Redesigning an antibody Fv against acetyl-coenzyme A synthetase

Target, acetyl-coenzyme A synthetase from Peptococcaceae (possibly a single domain): MGVCSLRAVQEEMGLIDGRQRDGIVVDRQFVSYFLIESALLEYPGVIEAGAVSDCVDRQDPAESQVLRIFLSLDDSVKVDFEALQEGVKEYIRRKFGFKGPIIVREREKLPMTRSGKIMRTILKEWS

Starting heavy and light chains, each numbered sequentially: VH: QVQLQQPGAELVKPGASVKLSCKASGYNFTRSFMHWVKQRPGRGLEWIGRINPRRGTTAYNEKFKSKATLTVDKPSSTAYMALSSLTSADSAVYYCARLANSFYSSDGYWGQGTTLTVSS VL: QAVVTQESALTTSPGETVTLTCRSSTGAVTDMHVPNWVQEKPDHLFTGLIGGTSNRAPGVPARFSGSLIGDKAALTITGGQTEDEAIYFCALQFGLHFVFGGGTKLTVL

This is the structural model for those sequences.
């Protein structure tokens, strides 16, 4: 049994040629992790954001997607993280229409290269 | 006891560049954005931009994108704003500030400002 | 480009309640705009009063309160005092940017 993958769904949509793109599929449209992260950086209190996803049903990859979000927060944010994470989930659902599970975690810092790029391999290992 | 220390004044000639400093203390410098604000008499406050001190990533008001460059020195907890090709329109008081940028924060800490005078 | 608008001047008396407002050209002001209220006193002394709509900064007197009223952010001074004579700026967050209002000069007579 291999890993659940969105590659075949993306190829059927004409988005790729054999290689999975970094993003999710919502209502037959591709939404990149970069676009999700850019939206998260506009959410009040977020200073770094990283997004990855997986799917849990190999037979239905597009409908079994799980979106995993990692946030680094401004030091002035001194509130219950549970309330913040529910606000972030609602924001993402409204912005992108994603209906699957959204898992939000806080981290002191996100894994980035010296140039400031997200190290996706490390984010996937955190999931 | 958050403190943002800025020099009181800078005098520079037109066409020169200047680098204004803001030394932060009393909080984790790398966990909060640093904002820069311009004040001229009769023109209110203008937001210049902000910097994430951990990564050095910035966002600028488009009006200042070719004028200002924001940087930090993490070891000294100091933020900098470089202003280039100075003219008399750049004469103003410049503040560094922490603004409340979440639903849950009340923090609004301002430096005392640096008065920049561009004069021959 | 968003424009943030405040009353240019208001006059009140000691003991009276006054409300300053902050309007956005883009529509209703919400908590997502993270309204900030900042007081400027003579010699360029800036003090943050309110952040995140209603959160009072440490040491700010309880007579200062922030809220959303209709489509605007509001700063209410309940039982104003002579030392409250100052210029009050609001700032609203739009995405990664902040925009300041023009400031309200409050005179306490």
């Amino acid at each position: 049994m291999g890993v659940c993958s969105l590659r075949a769904v993306q190829e059927e949509m004409g988005l790729i040629d054999g290689r999975q793109r970094d993003g999710i599929v919502v209502d037959r449209q591709f939404v990149s992790y970069f676009l999700i992260e850019s939206a998260l950086l506009e959410y009040p209190g977020v200073i770094e954001a990283g997004a990855v996803s997986d799917c849990v049903d190999r037979q239905d990859p597009a409908e079994s997607q799980v979106l995993r979000i990692f946030l680094s927060l401004d030091d002035s944010v001194k509130v219950d993280f549970e309330a913040l994470q529910e606000g972030v989930k609602e924001y993402i659902r409204r912005k992108f229409g994603f209906k699957g599970p959204i898992i939000v975690r806080e981290r002191e810092k996100l894994p980035m290269t010296r140039s400031g790029k997200i190290m996706r391999t490390i984010l996937k290992e955190w999931s | 006891q958050v403190q943002l220390q800025q020099p009181g004044a800078e005098l520079v000639k037109p066409g020169a560049s200047v680098k204004l400093s803001c030394k932060a203390s009393g909080y984790n410098f790398t966990r909060s954005f640093m904002h820069w604000v311009k004040q001229r008499p009769g023109r209110g406050l203008e937001w210049i931009g902000r910097i994430n001190p951990r990564r050095g990533t910035t966002a600028y008001n488009e009006k200042f994108k070719s004028k200002a460059t924001l940087t930090v020195d993490k070891p000294s907890s100091t933020a900098y704003m470089a202003l280039s090709s100075l003219t008399s329109a750049d004469s103003a008081v410049y503040y560094c500030a922490r603004l409340a940028n979440s639903f849950y924060s009340s923090d609004g800490y301002w430096g005392q400002g640096t008065t920049l005078t561009v004069s021959s | 480009q968003a424009v943030v608008t405040q009353e240019s001047a208001l006059t009140t008396s000691p003991g009276e309640t006054v409300t300053l407002t902050c309007r956005s050209s883009t529509g209703a002001v919400t908590d997502m705009h993270v309204p900030n209220w900042v007081q400027e006193k003579p010699d360029h002394l800036f003090t943050g009063l309110i952040g995140g709509t209603s959160n009072r900064a440490p040491g700010v007197p309880a007579r200062f309160s922030g809220s959303l009223i209709g489509d605007k952010a509001a700063l209410t001074i309940t039982g104003g005092q002579t030392e409250d004579e100052a210029i009050y700026f609001c700032a609203l967050q739009f995405g990664l940017h902040f925009v300041f209002g023009g400031g309200t000069k409050l005179t306490v007579l």

All structures and binding outcomes here were computed, and none was measured.

Step 1. Heavy Asn52Leu gave a far better predicted binder and was carried forward. This CDR-H2 asparagine had hydrogen-bonded to the backbone of target Ile47, whereas leucine packed against that residue, suggesting that the spot rewards a hydrophobic partner. Salt bridges also appeared from heavy Arg54 to target Glu48 and from heavy Arg98 to target Asp74, so the gain may have extended beyond the leucine itself.

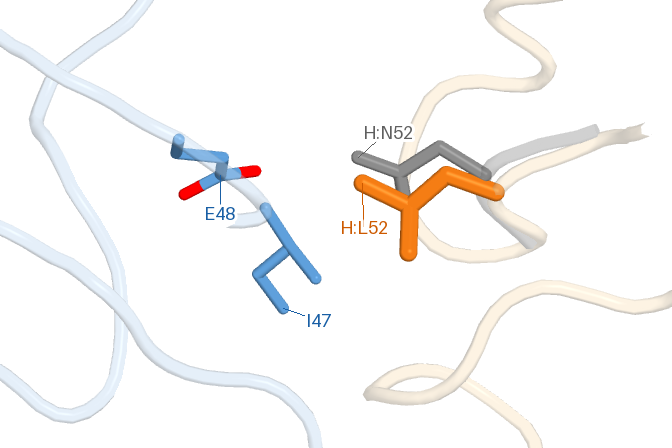
Heavy Asn52Leu, old side chain gray and new orange, with target Ile47 and Glu48 in blue. In every panel, a dashed line is a polar contact in that particular model; a bond that most other predictions lack is treated as absent in the text.

Step 2. Light Leu96Phe, in CDR-L3, ranked worse than the best design so far. The ring lay against target Leu41 and Glu42 just as leucine had, but the salt bridge from heavy Arg98 to target Asp74 disappeared. A larger, stiffer side chain may have fitted this helical patch less comfortably.

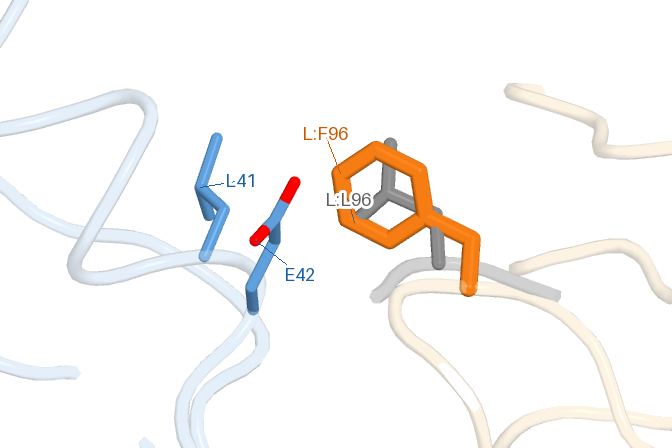
Light Leu96Phe beside target Leu41 and Glu42.

Step 3. Heavy Arg31Gly + light Val34Ala was predicted to be severely damaging, and the model could not place the Fv reliably. In CDR-H1, Arg31 had hydrogen-bonded to the backbone of target Leu73 and Asp75, packed against Asp75 and paired with Glu106. In CDR-L1, Val34 had rested on target Pro44. Shortening both presumably removed support at separate sites, though either could have dominated.

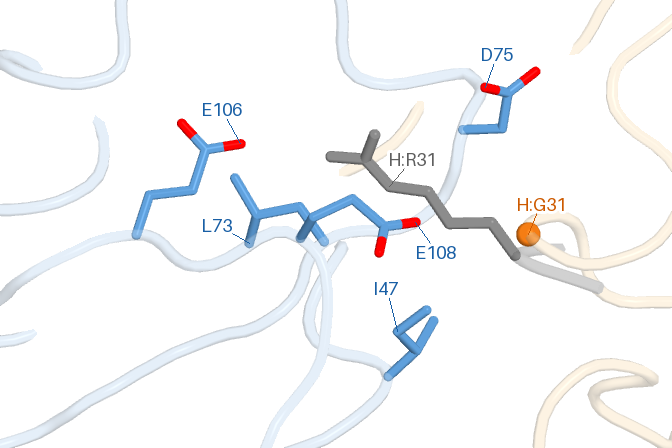
Heavy Arg31Gly, with the variant laid onto the earlier design's pose, near target Ile47, Leu73, Asp75, Glu106 and Glu108.

Step 4. Light Leu96Gly on its own was much less likely to bind, by the model. Leucine's packing against target Leu41 and Glu42 vanished, and glycine made no lasting contact. Taken with the phenylalanine result, this suggested that the patch needs covering, preferably by a medium-sized aliphatic side chain.

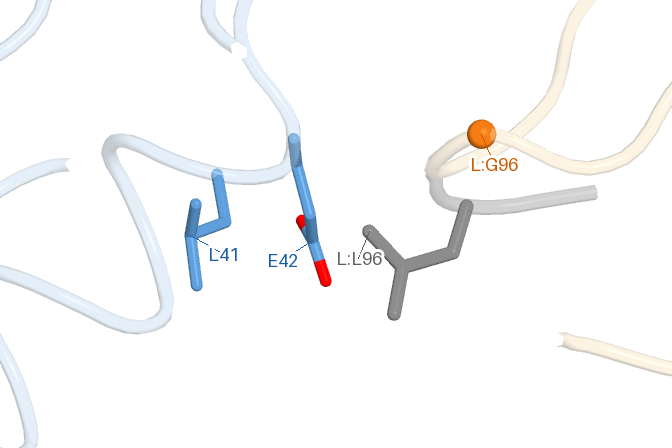
Light Leu96Gly beside target Leu41 and Glu42.

Step 5. Heavy Phe33Lys + heavy Ser102Asn ranked about level with the best design so far and was not kept. Lysine still packed against target Ile47, probably through its aliphatic stem. In CDR-H3, Ser102 had only grazed the target, while asparagine leaned on target Pro44 and Val77 and hydrogen-bonded to Ser76. Meanwhile heavy Ser32 and Arg98 lost their links to target Asp74, so gains and losses may have cancelled.

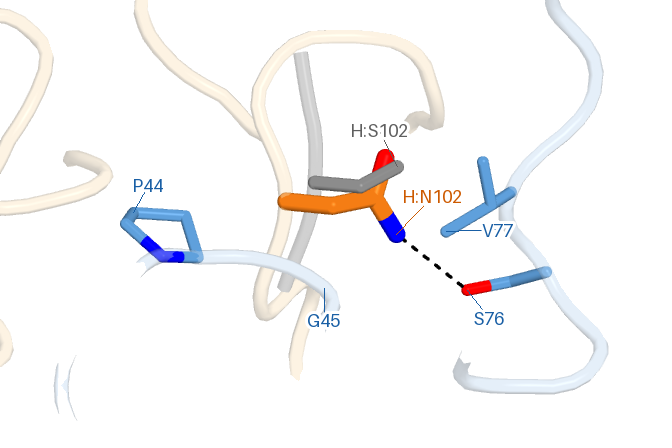
Heavy Ser102Asn among target Pro44, Gly45, Ser76 and Val77.

Step 6. Heavy Thr57Gln + heavy Tyr104Glu outperformed the best design so far in silico, and both changes were carried forward. In CDR-H2, Thr57 had made no persistent contact, and glutamine merely brushed target Glu48. In CDR-H3, glutamate packed against target Val79 as tyrosine had. Polar links from heavy Ser32 and Arg98 to target Asp74, and from heavy Asp107 to target Ser76, were actually lost. The contacts did not explain the gain, and neither change could be credited alone.

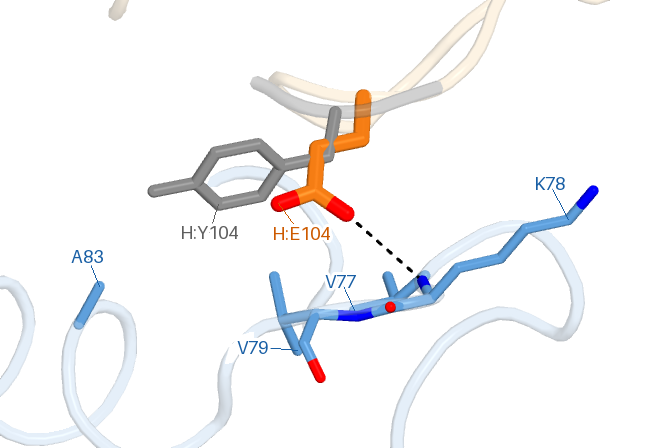
Heavy Tyr104Glu near target Val77, Lys78, Val79 and Ala83.

Step 7. Heavy Ser102His + heavy Phe103Trp made a poorer predicted binder. Histidine replaced serine's glancing contacts with packing against target Pro44, Gly45 and Val79, and tryptophan kept phenylalanine's place on Tyr43 and Pro44. Neighbouring heavy residues even gained contacts with target Asp74 and Ser76. Enlarging adjacent residues may have crowded CDR-H3, but the contacts themselves showed no obvious defect.

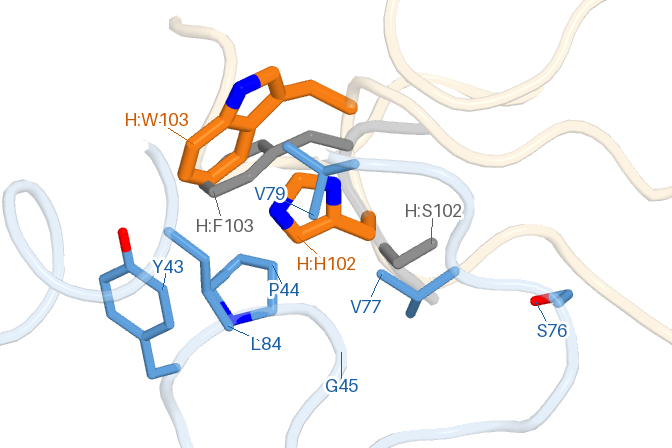
Heavy Ser102His + heavy Phe103Trp with target Tyr43, Pro44, Gly45, Ser76, Val77, Val79 and Leu84.

Step 8. Heavy Ser32Lys + light Leu96Asn ranked far worse, leaving no trustworthy model of the complex. Ser32 had sat at the edge of target Asp74 and Asp75, where lysine would offer a complementary charge but need more room. Asparagine put a polar group where leucine had covered target Leu41 and Glu42. Given step 4, losing that leucine was a plausible cause, although the lysine could not be excluded.

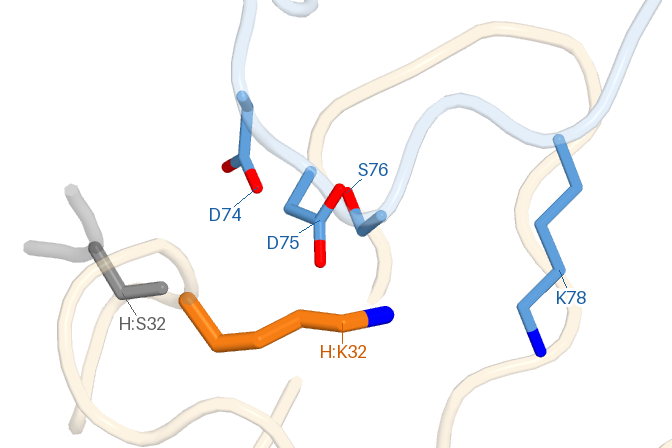
Heavy Ser32Lys near target Asp74, Asp75, Ser76 and Lys78.

Step 9. The model judged heavy Arg55Glu, in CDR-H2, much less likely to bind. Arginine had formed a salt bridge with target Glu48, hydrogen-bonded to the Leu110 backbone and packed against Met112. Glutamate gave all this up for a salt bridge with target Lys109, and heavy Arg31 gained another with target Glu108. These apparently could not replace a side chain supplying positive charge, hydrogen-bond donors and a long packing surface at once.

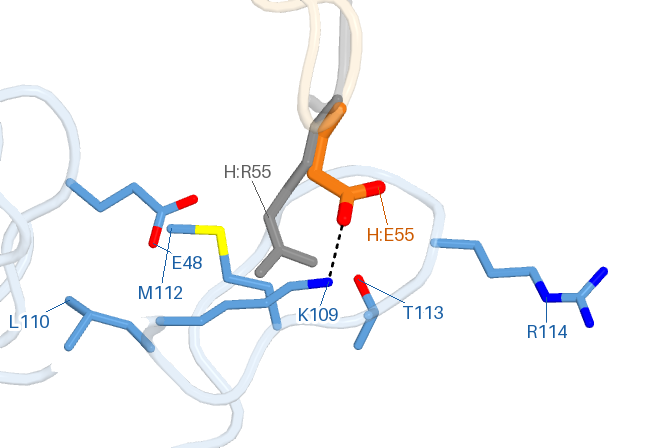
Heavy Arg55Glu with target Glu48, Lys109, Leu110, Met112, Thr113 and Arg114.

Step 10. Heavy Arg54Tyr + heavy Arg55Phe underperformed badly in silico, and the binding orientation became uncertain. Arg54 had paired with target Glu48, packed against it and Lys109, and hydrogen-bonded to Ser72 and the Glu108 backbone. With Arg55 also replaced, Glu48 lost both its positive partners, a role that neutral aromatic rings would be unlikely to fill.

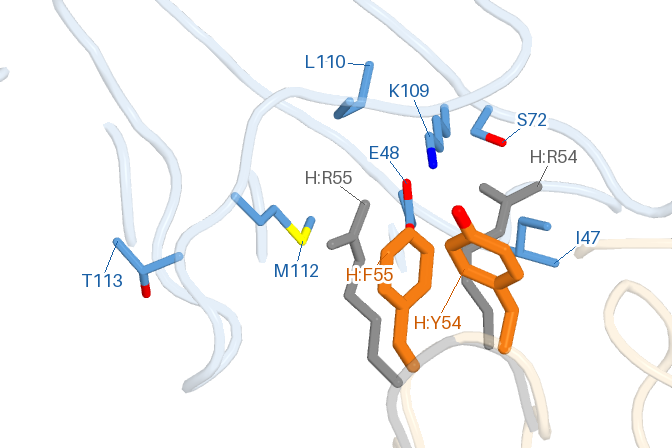
Heavy Arg54Tyr + heavy Arg55Phe, laid onto the earlier design's pose, near target Ile47, Glu48, Ser72, Lys109, Leu110, Met112 and Thr113.

Step 11. Heavy Arg54Ser was predicted to be tolerated, with no clear gain, and was not adopted. Serine held none of the arginine's contacts. However, heavy Asn28 gained a hydrogen bond to target Asp75, and heavy Arg31 picked up a salt bridge to Asp75 and a hydrogen bond to the Glu108 backbone, perhaps compensating. Despite its extensive contacts, Arg54 looked dispensable, which pointed to Arg55 as the more important of the pair.

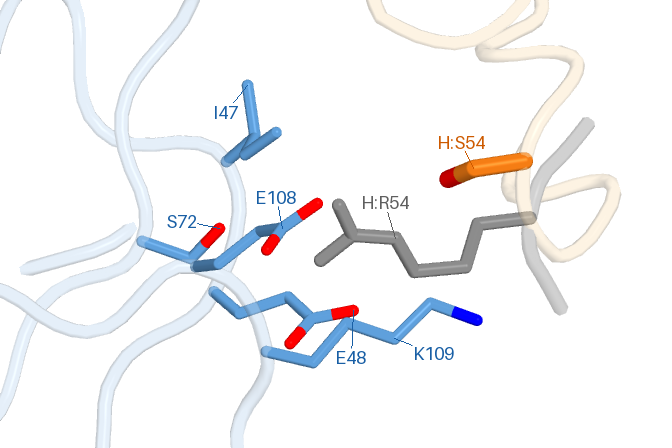
Heavy Arg54Ser near target Ile47, Glu48, Ser72, Glu108 and Lys109.

Step 12. Light Gly95Asn, in CDR-L3, yielded a poorer predicted binder. Glycine had only skimmed target Glu42, and asparagine packed against it, so the added contact did not account for the decline. The loop may need glycine's backbone freedom to position light Leu96 next door.

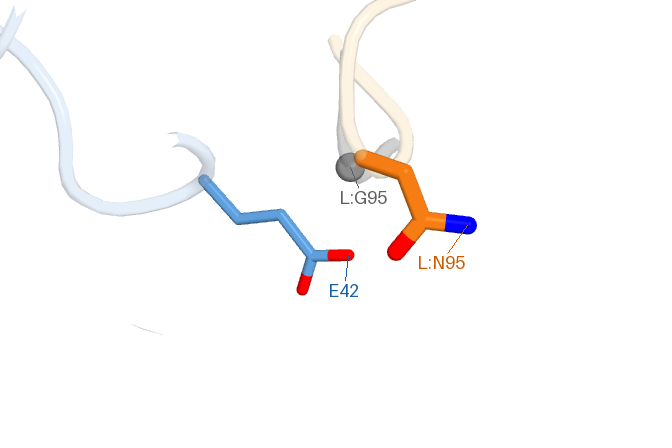
Light Gly95Asn beside target Glu42.

Step 13. Heavy Ser32His + heavy Phe103Leu ranked far below the best design so far. Histidine packed against target Asp75, which serine had scarcely reached, while leucine kept phenylalanine's contact with target Pro44 but lost Tyr43. Heavy Arg31 exchanged its backbone hydrogen bond to target Asp75 for a salt bridge, and heavy Asn101 lost its hydrogen bond to target Asp74. Lost aromatic packing, a disturbed grip on the acidic loop, or both could have been responsible.

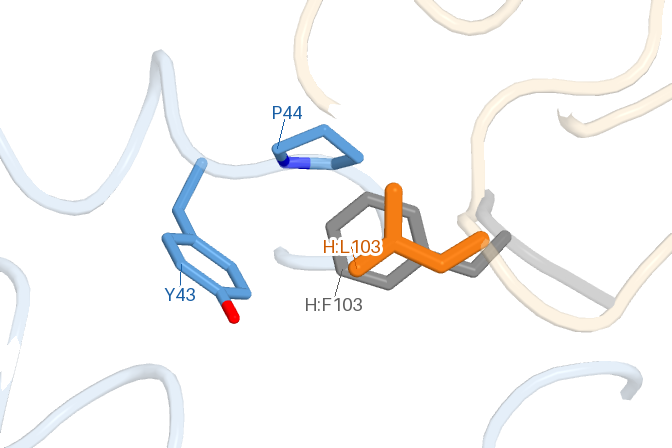
Heavy Phe103Leu beside target Tyr43 and Pro44.

Step 14. Heavy Glu104Asn left the predicted binding essentially unchanged, so glutamate stayed. Asparagine likewise packed against target Val79, and new contacts from heavy Ser32 and Asn101 to target Asp74 and from heavy Arg54 to target Glu108 brought no net benefit. Negative charge at this position therefore seemed unnecessary.

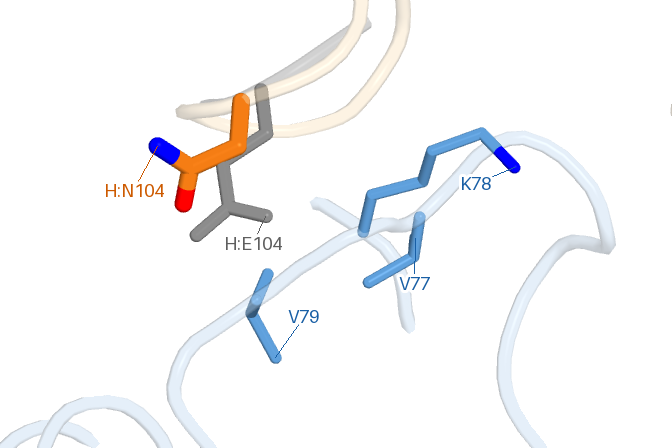
Heavy Glu104Asn near target Val77, Lys78 and Val79.

Step 15. Heavy Arg55Val + heavy Ser102Arg was a far poorer predicted binder, with no dependable placement on the target. Valine lacked the charge and reach for Arg55's contacts with target Glu48, Leu110 and Met112. The new arginine also added bulk where serine had sat lightly between target Pro44 and Val77. The result agreed with the other losses of Arg55, though it did not isolate that change.

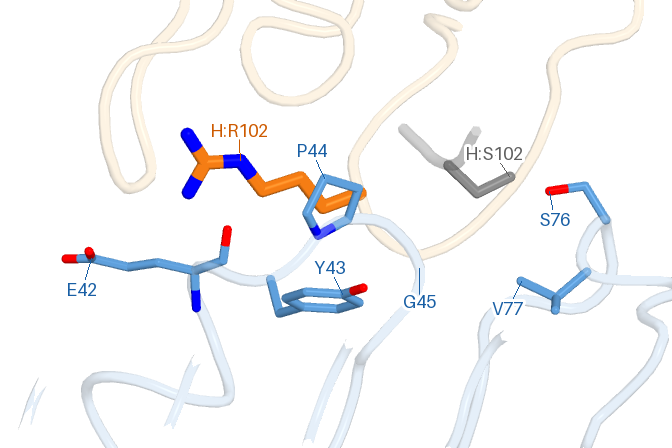
Heavy Ser102Arg, with the variant laid onto the earlier design's pose, near target Glu42, Tyr43, Pro44, Gly45, Ser76 and Val77.

Step 16. Heavy Asn101Val + heavy Glu104Tyr performed on a par with the best design so far in silico and was not retained. In CDR-H3, valine preserved the backbone hydrogen bond to target Gly45, which needs no particular side chain, and packed against Asp74 instead of hydrogen-bonding to it. The restored tyrosine reached target Leu84 as well as Val79. Elsewhere the effects were mixed: heavy Arg54 paired with target Glu108, but heavy Arg55 approached the like-charged target Lys109 and heavy Phe103 slipped off target Pro44.

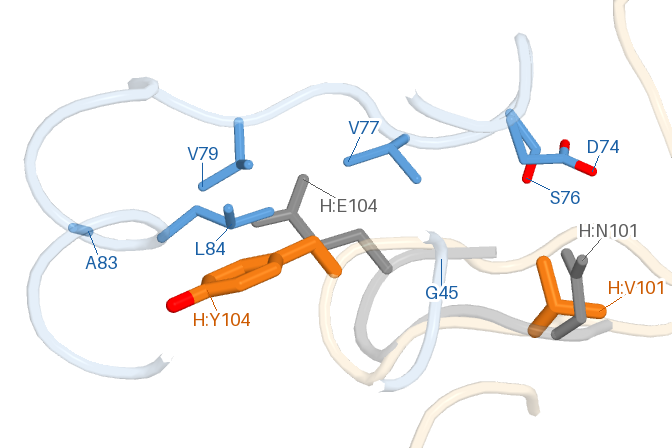
Heavy Asn101Val + heavy Glu104Tyr with target Gly45, Asp74, Ser76, Val77, Val79, Ala83 and Leu84.

The best design overall came from step 6 and carried heavy Asn52Leu + heavy Thr57Gln + heavy Tyr104Glu. It was a far better predicted binder than the start, with a moderately confident modelled interface.

Final sequence: VH: QVQLQQPGAELVKPGASVKLSCKASGYNFTRSFMHWVKQRPGRGLEWIGRILPRRGQTAYNEKFKSKATLTVDKPSSTAYMALSSLTSADSAVYYCARLANSFESSDGYWGQGTTLTVSS VL: QAVVTQESALTTSPGETVTLTCRSSTGAVTDMHVPNWVQEKPDHLFTGLIGGTSNRAPGVPARFSGSLIGDKAALTITGGQTEDEAIYFCALQFGLHFVFGGGTKLTVL

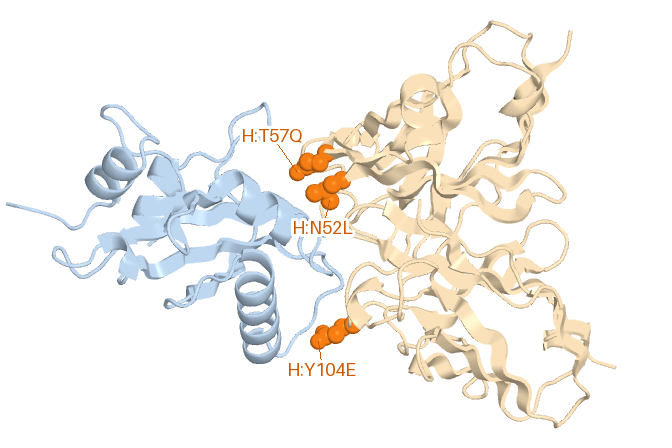
The final complex, target pale blue and binder pale orange, with side chains that differ from the start as orange spheres.

For this target, the predictions favored leucine at heavy 52 against target Ile47, arginine at heavy 55 engaging target Glu48, Leu110 and Met112, and leucine at light 96 over target Leu41 and Glu42. Less directly, since these were changed only in pairs, they supported heavy Arg31 on the target's Leu73–Asp75 stretch, heavy Phe103 on target Tyr43 and Pro44, and light Val34 on that same proline. Heavy 54 and 104 had more freedom, as did heavy 33 and 101 in the combinations tried.

The predictions argued against reversing the charge at heavy 55, shrinking or enlarging light 96, and replacing light Gly95 with asparagine. More tentatively, they also discouraged bulky residues at heavy 32 and 102, even where these added contacts.